User: The target is an Lrp/AsnC ligand binding domain-containing protein from Paracoccus.

Target sequence: MRPVFVQFRCTPGKTYEVADAIYDREVVSELYSTSGEYDLLAKVYVPEDEDVGHYLSERLFDIPGINRTLTTMTFRAF

Starting nanobody binder, numbered sequentially along the chain: EVQLVESGGGLVQAGGSLRLSCVASGITISNHFMAWYRQPPGNERDWVATILGGYTNAADSVKGRFTVSRDNAKNTLYLQMNSLEPEDTATYYCWDFGVLIWGQGTLVTVSS

Structure prediction before any mutation:
Amino acid sequence: MRPVFVQFRCTPGKTYEVADAIYDREVVSELYSTSGEYDLLAKVYVPEDEDVGHYLSERLFDIPGINRTLTTMTFRAF
Amino acid sequence: EVQLVESGGGLVQAGGSLRLSCVASGITISNHFMAWYRQPPGNERDWVATILGGYTNAADSVKGRFTVSRDNAKNTLYLQMNSLEPEDTATYYCWDFGVLIWGQGTLVTVSS
């Protein structure tokens, strides 16, 4: 498994509802509210035999209130 | 307004080839995390292929036959489909993982 980071931009006023829904999907290892262009930051471990985009979309991106995502793949931990 | 518009579908015989296009407007899709999906008649949408930068991936059922690519100058995503089989018959959709929008779809029918 490898870590992937996902930022979520939420419909105004819906961030906590979206965060609860993301948490309930039981796929994130860490979830934070953040300042800036995006509202939430998640750390997700994706199985190495899964397609990253499909894995995330199937499990998270159908949640109502998510307006935009940014996925960052990682290569090496220091 | 952000739109994705698929084209290039049609009727093709088994063993044939077809290239689908997805033209984006209202956004620039270079470096976007995108995919092709397909919906066979009476069934759910299935993932086909994904692209992000130099990263590409394809479902096992189409690996080696289908290739996803992007032409940044034309703001267009492509799906090259070779060695088509009747089981590839579906409406094909373009998807952007970042802005979370679908195209309208283009129908591919593969006859035996």

Reply: All structures and binding effects here are computed predictions, not measurements.

User: Gain, loss or no change from F33L in the binder?

Reply: A predicted loss. F33 in CDR1 rests against target V52, G53 and T71. Leucine keeps G53 and T71 but misses V52, and packing also lapses between binder Y37 and target H54, and between binder L100 and target T69. The larger aromatic ring probably fills this space better.

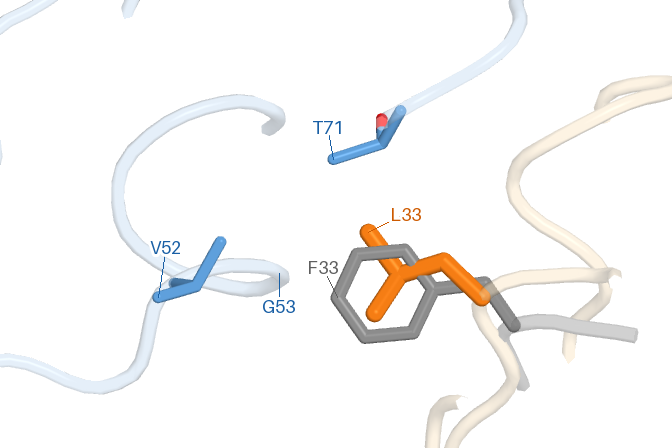
F33L beside target V52, G53 and T71, with the old side chain gray, the new one orange and target residues blue. In every panel, a dashed line is a polar contact in that particular model; the discussion ignores those that don't recur across predictions.

User: I suspect N57G would impair recognition of the target. True?

Reply: True, predicted recognition is badly impaired. N57 in CDR2 hydrogen bonds to target D51, which glycine hardly reaches. Binder T50 also stops packing against D51, and framework Y37 leaves target H54 to bond with target S57. Removing the side chain seems to unsettle the surrounding interface.

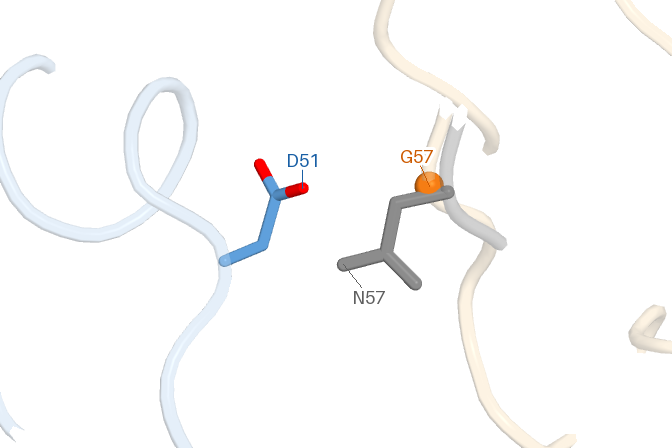
N57G shown with target D51.

User: After F97Y, how well does this binder bind?

Reply: Much better than before, by prediction. F97 in CDR3 lies against target G53, H54, S57 and F61, while its backbone hydrogen bonds to T69. Tyrosine keeps all of this and adds a hydrogen bond to the backbone of target H54. Its hydroxyl likely anchors a ring that already fits. This variant becomes the parent sequence.

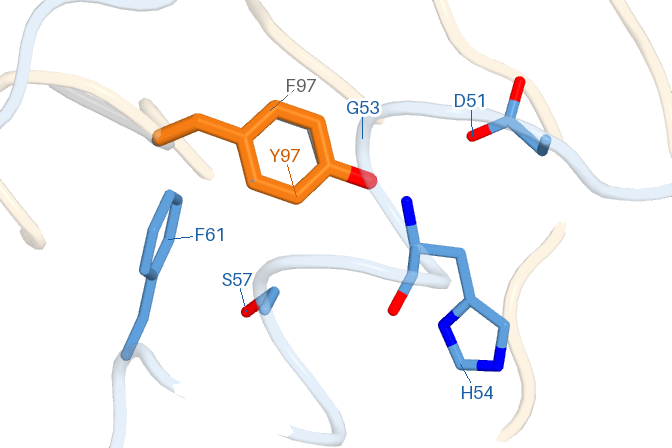
F97Y among target D51, G53, H54, S57 and F61.

User: Y97Q: good idea or bad idea for binding?

Reply: Bad idea; predicted binding drops sharply. Glutamine still touches target G53 and F61 and makes new hydrogen bonds to target S57 and the G53 backbone. However, it gives up packing with H54 and S57, along with the bond to the H54 backbone. New polar contacts apparently cannot replace a well-seated ring.

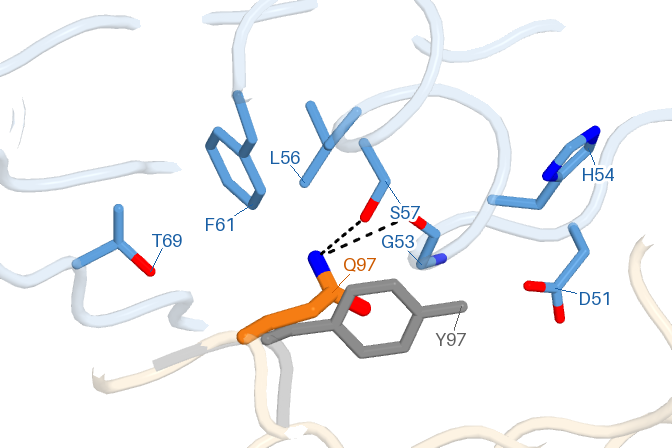
Y97Q with target D51, G53, H54, L56, S57, F61 and T69.

User: Does G98D bring a gain, a loss or no change?

Reply: A predicted gain. Glycine and aspartate at this CDR3 position both make a backbone-to-backbone hydrogen bond with target T69, and binder Y97 actually loses its packing against target H54, so the contacts do not explain the result. Replacing a flexible glycine may steady the loop. The parent sequence now carries F97Y and G98D.

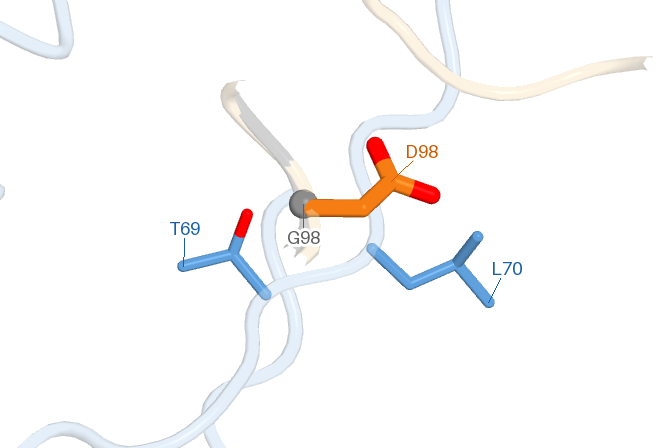
G98D next to target T69 and L70.

User: Suppose I say H32Y would impair recognition. Is that true?

Reply: True, modelled recognition is impaired. H32 in CDR1 only grazes target R68, and tyrosine finds no lasting contact, although binder V99 now leans on R68. These small shifts leave the loss unexplained.

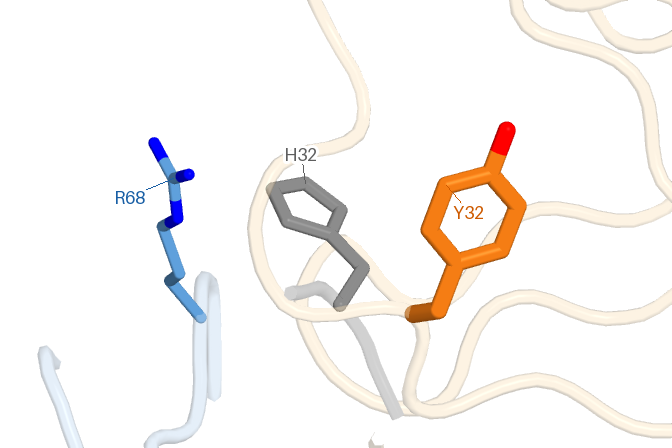
H32Y shown with target R68.

User: How well does the binder do with V99D?

Reply: It is expected to bind about as well as before. V99 in CDR3 just brushes target N67 and R68, whereas aspartate forms a salt bridge with R68. The attraction may only repay the cost of drawing both charges out of water. The parent sequence keeps valine.

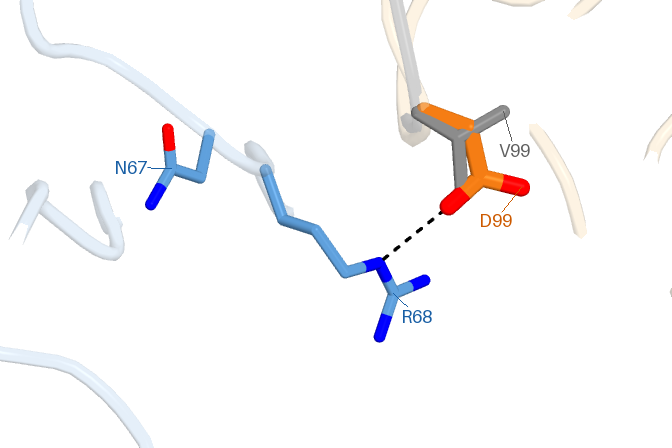
V99D near target N67 and R68.

User: Is H32E a good or a bad idea for binding?

Reply: A bad idea; computed affinity falls. Glutamate turns histidine's faint contact with target R68 into a salt bridge, so the contacts alone do not account for the drop. Since tyrosine also does worse here, histidine may help shape CDR1.

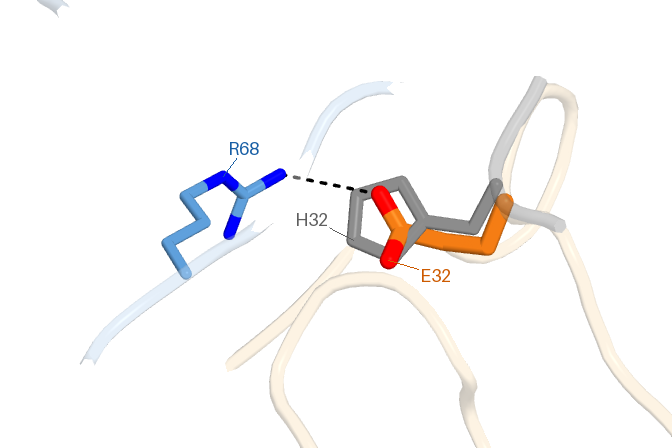
H32E beside target R68.

User: What about Y55G: gain, loss or no change?

Reply: A large predicted loss. In the parent sequence, Y55 in CDR2 hydrogen bonds to target D51 and sits against M73. Glycine does neither, and the packing of binder Y37 on target H54 and binder L100 on target T69 also disappears. Tyrosine seems suited to serving an acidic and a hydrophobic neighbor at once.

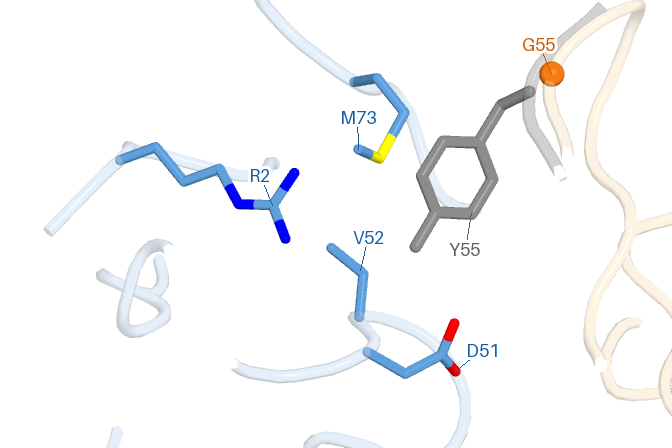
Y55G with target R2, D51, V52 and M73.

User: True or not: N57R would impair recognition of the target?

Reply: Not true; predicted recognition stays about level. Asparagine touches and hydrogen bonds to target D51. Arginine gives up that bond, but lies along target D49, E50 and D51 and bonds to the backbones of E48, D49 and E50. The new contacts plausibly offset the lost one, and the parent sequence keeps N57.

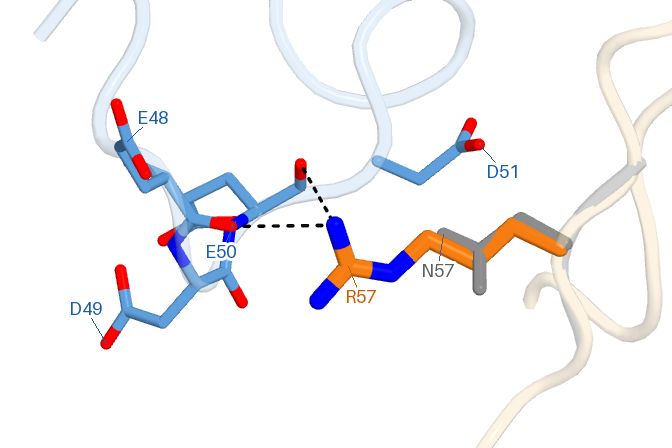
N57R alongside target E48, D49, E50 and D51.

User: With Y97P in place, how well does it bind?

Reply: Far less well, by prediction. Proline retains contact with target F61 and T69 but loses tyrosine's hold on G53, H54 and S57. Binder F33 also trades target V52 and T71 for F61, and binder L100 trades target T69 for N67. Both the missing aromatic ring and proline's constrained backbone may contribute.

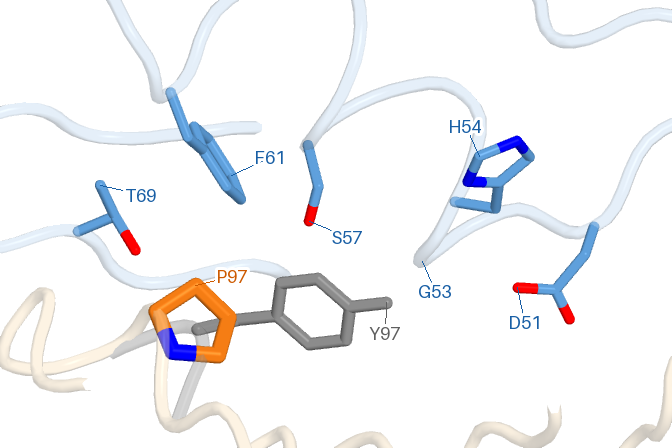
Y97P among target D51, G53, H54, S57, F61 and T69.

User: And T50I, good idea or bad?

Reply: Bad idea; expected binding drops steeply. T50 in CDR2 nestles against target D51 and hydrogen bonds to it. The variant cannot be placed reliably on the target, so its contacts are unknown. Isoleucine lacks the hydroxyl and would presumably push nonpolar bulk toward a charged group.

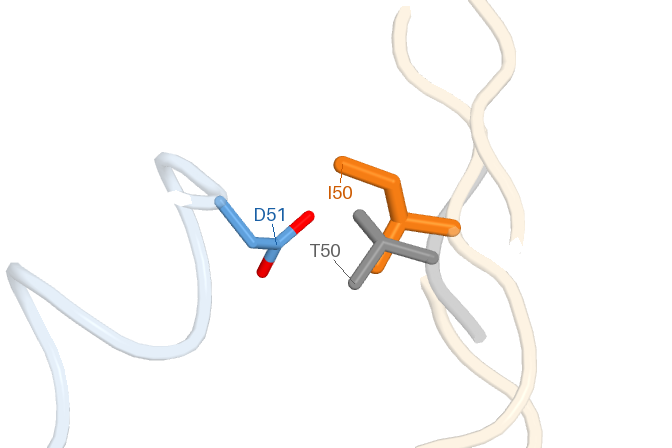
T50I shown with target D51.

User: Is Y55S a gain, a loss or no change?

Reply: A loss in the predictions. Serine has no stable contact with the target, giving up tyrosine's bond to D51 and its packing with M73. It still has a hydroxyl, but probably on too short a side chain to reach.

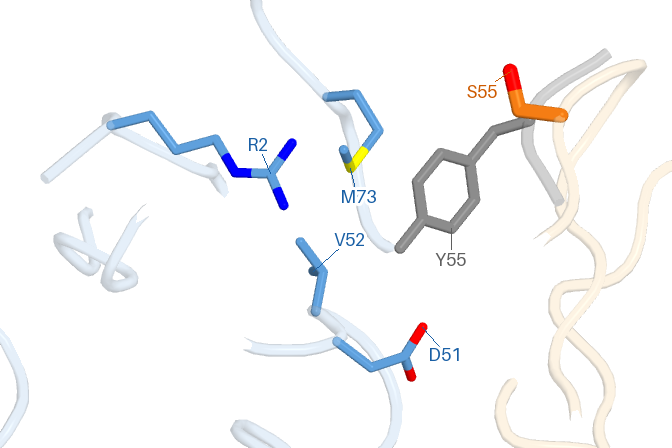
Y55S with target R2, D51, V52 and M73.

User: My guess is that T50G would impair recognition. True?

Reply: True, recognition is predicted to suffer greatly. Glycine has no side chain to supply threonine's packing and hydrogen bond with target D51, and no dependable bound structure emerges. With both a larger and a smaller residue faring poorly, the position seems to need threonine's compact, polar shape.

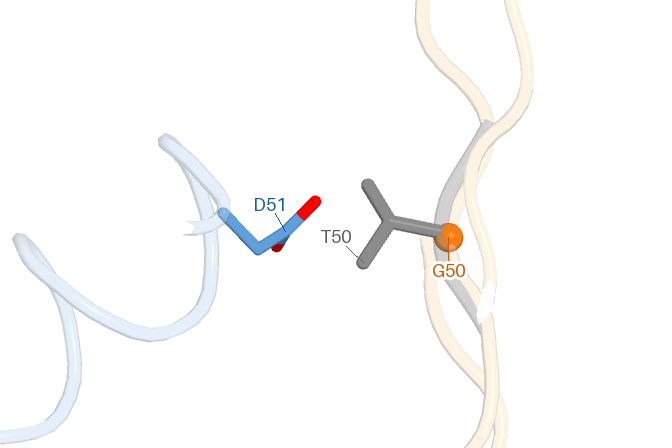
T50G, overlaid on the pose of the parent sequence, with target D51.

User: After Y55I, how well does the nanobody bind?

Reply: Its predicted binding is much weaker. Isoleucine finds target F75 but loses tyrosine's contacts with D51 and M73, and binder L100 comes away from target T69. A hydrophobic contact elsewhere appears to be a poor substitute.

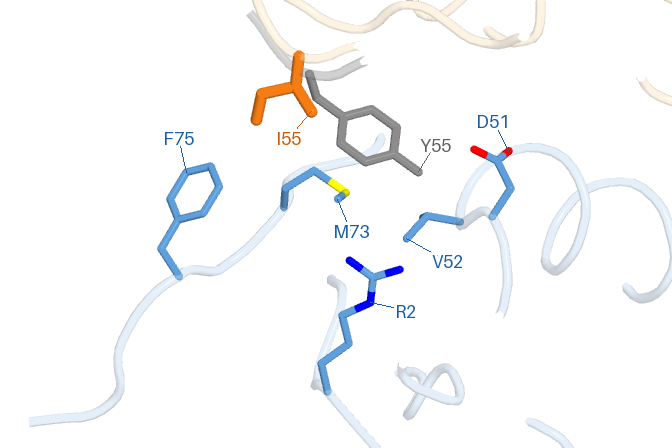
Y55I with target R2, D51, V52, M73 and F75.

User: Y55V: good or bad for binding?

Reply: Bad; modelled affinity falls a long way. Valine loses target D51 and M73 without settling on another partner. Like isoleucine, it branches close to the backbone and lacks a hydroxyl, which suggests that hydrophobicity cannot stand in for tyrosine's reach and polar tip.

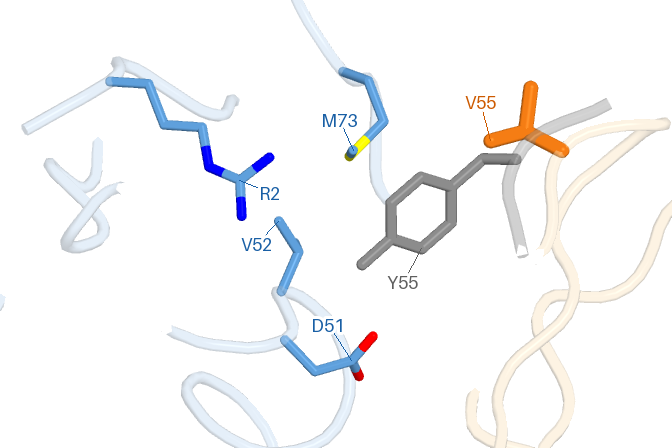
Y55V with target R2, D51, V52 and M73.

User: Gain, loss or no change from N57Y?

Reply: A large computed loss. Tyrosine only skims target D51 and M73, and asparagine's hydrogen bond to D51 is gone. Binder Y55 also shifts from target M73 to F75. Unlike flexible arginine, the rigid ring seems unable to find replacement bonds, and it may crowd its neighbor.

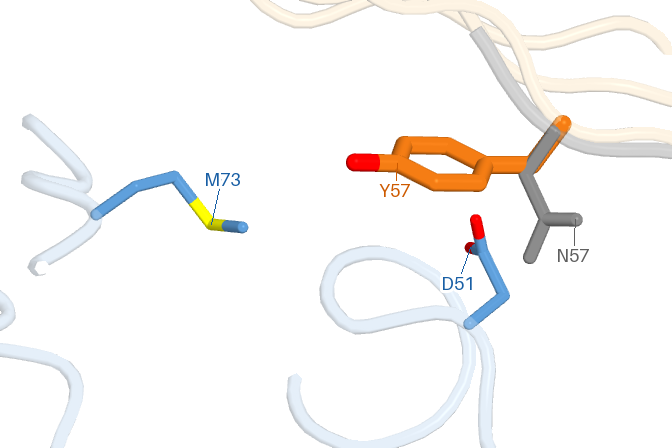
N57Y near target D51 and M73.

User: Would it be true to say Y97K impairs recognition?

Reply: True, and severely so in the predictions. Tyrosine fits against target G53, S57 and F61 and bonds to the H54 backbone, while the lysine variant has no trustworthy placement to compare. A flexible, charged chain is probably ill suited to a partly hydrophobic site that accommodates a flat ring.

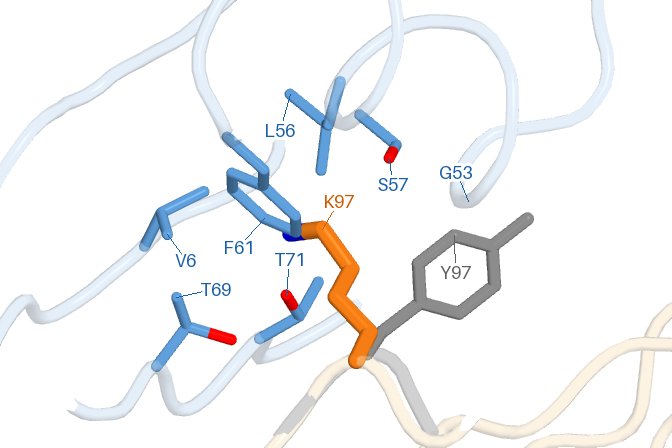
Y97K, overlaid on the pose of the parent sequence, with target V6, G53, L56, S57, F61, T69 and T71.

User: Which design comes out best overall?

Reply: The one carrying F97Y and G98D. It is predicted to bind far better than the starting nanobody, and its interface is modelled with confidence.

Its sequence is: EVQLVESGGGLVQAGGSLRLSCVASGITISNHFMAWYRQPPGNERDWVATILGGYTNAADSVKGRFTVSRDNAKNTLYLQMNSLEPEDTATYYCWDYDVLIWGQGTLVTVSS

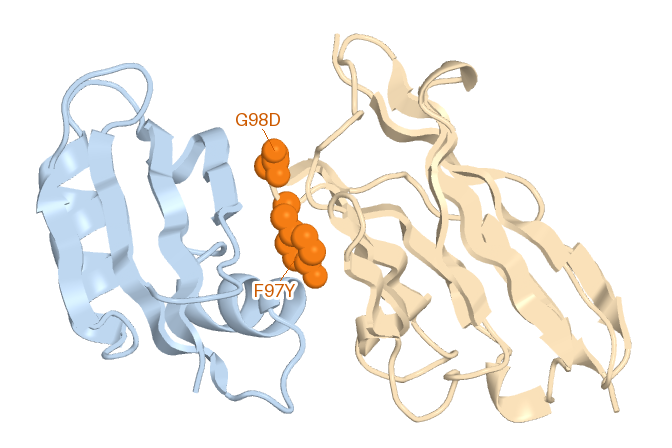
The whole final complex, with the target pale blue, the binder pale orange and the side chains changed by F97Y and G98D as orange spheres.

User: So what does this target want from a binder?

Reply: The predictions favor hydrogen bond donors around target D51: compact threonine at binder position 50, asparagine at 57, and tyrosine at 55, which also reaches target M73. Arginine is a roughly equal alternative at 57, bonding to nearby target backbone instead.

In CDR3 they favor tyrosine at 97, with its ring against target G53, S57 and F61 and its hydroxyl bonded to the H54 backbone. The backbones of binder 97 and 98 pair with target T69, and aspartate does better than glycine at 98. In CDR1, phenylalanine at 33 covers target V52, G53 and T71 more fully than leucine. Binder Y37, W47, L52 and L100 add further packing, though no variant tests them directly.

The predictions argue against removing the aromatic rings at binder 33, 55 or 97, and against giving up a hydrogen bond to target D51 without new bonds to replace it. They also favor keeping binder H32 over tyrosine or glutamate, and show no benefit from adding a salt bridge to target R68 from position 32 or 99.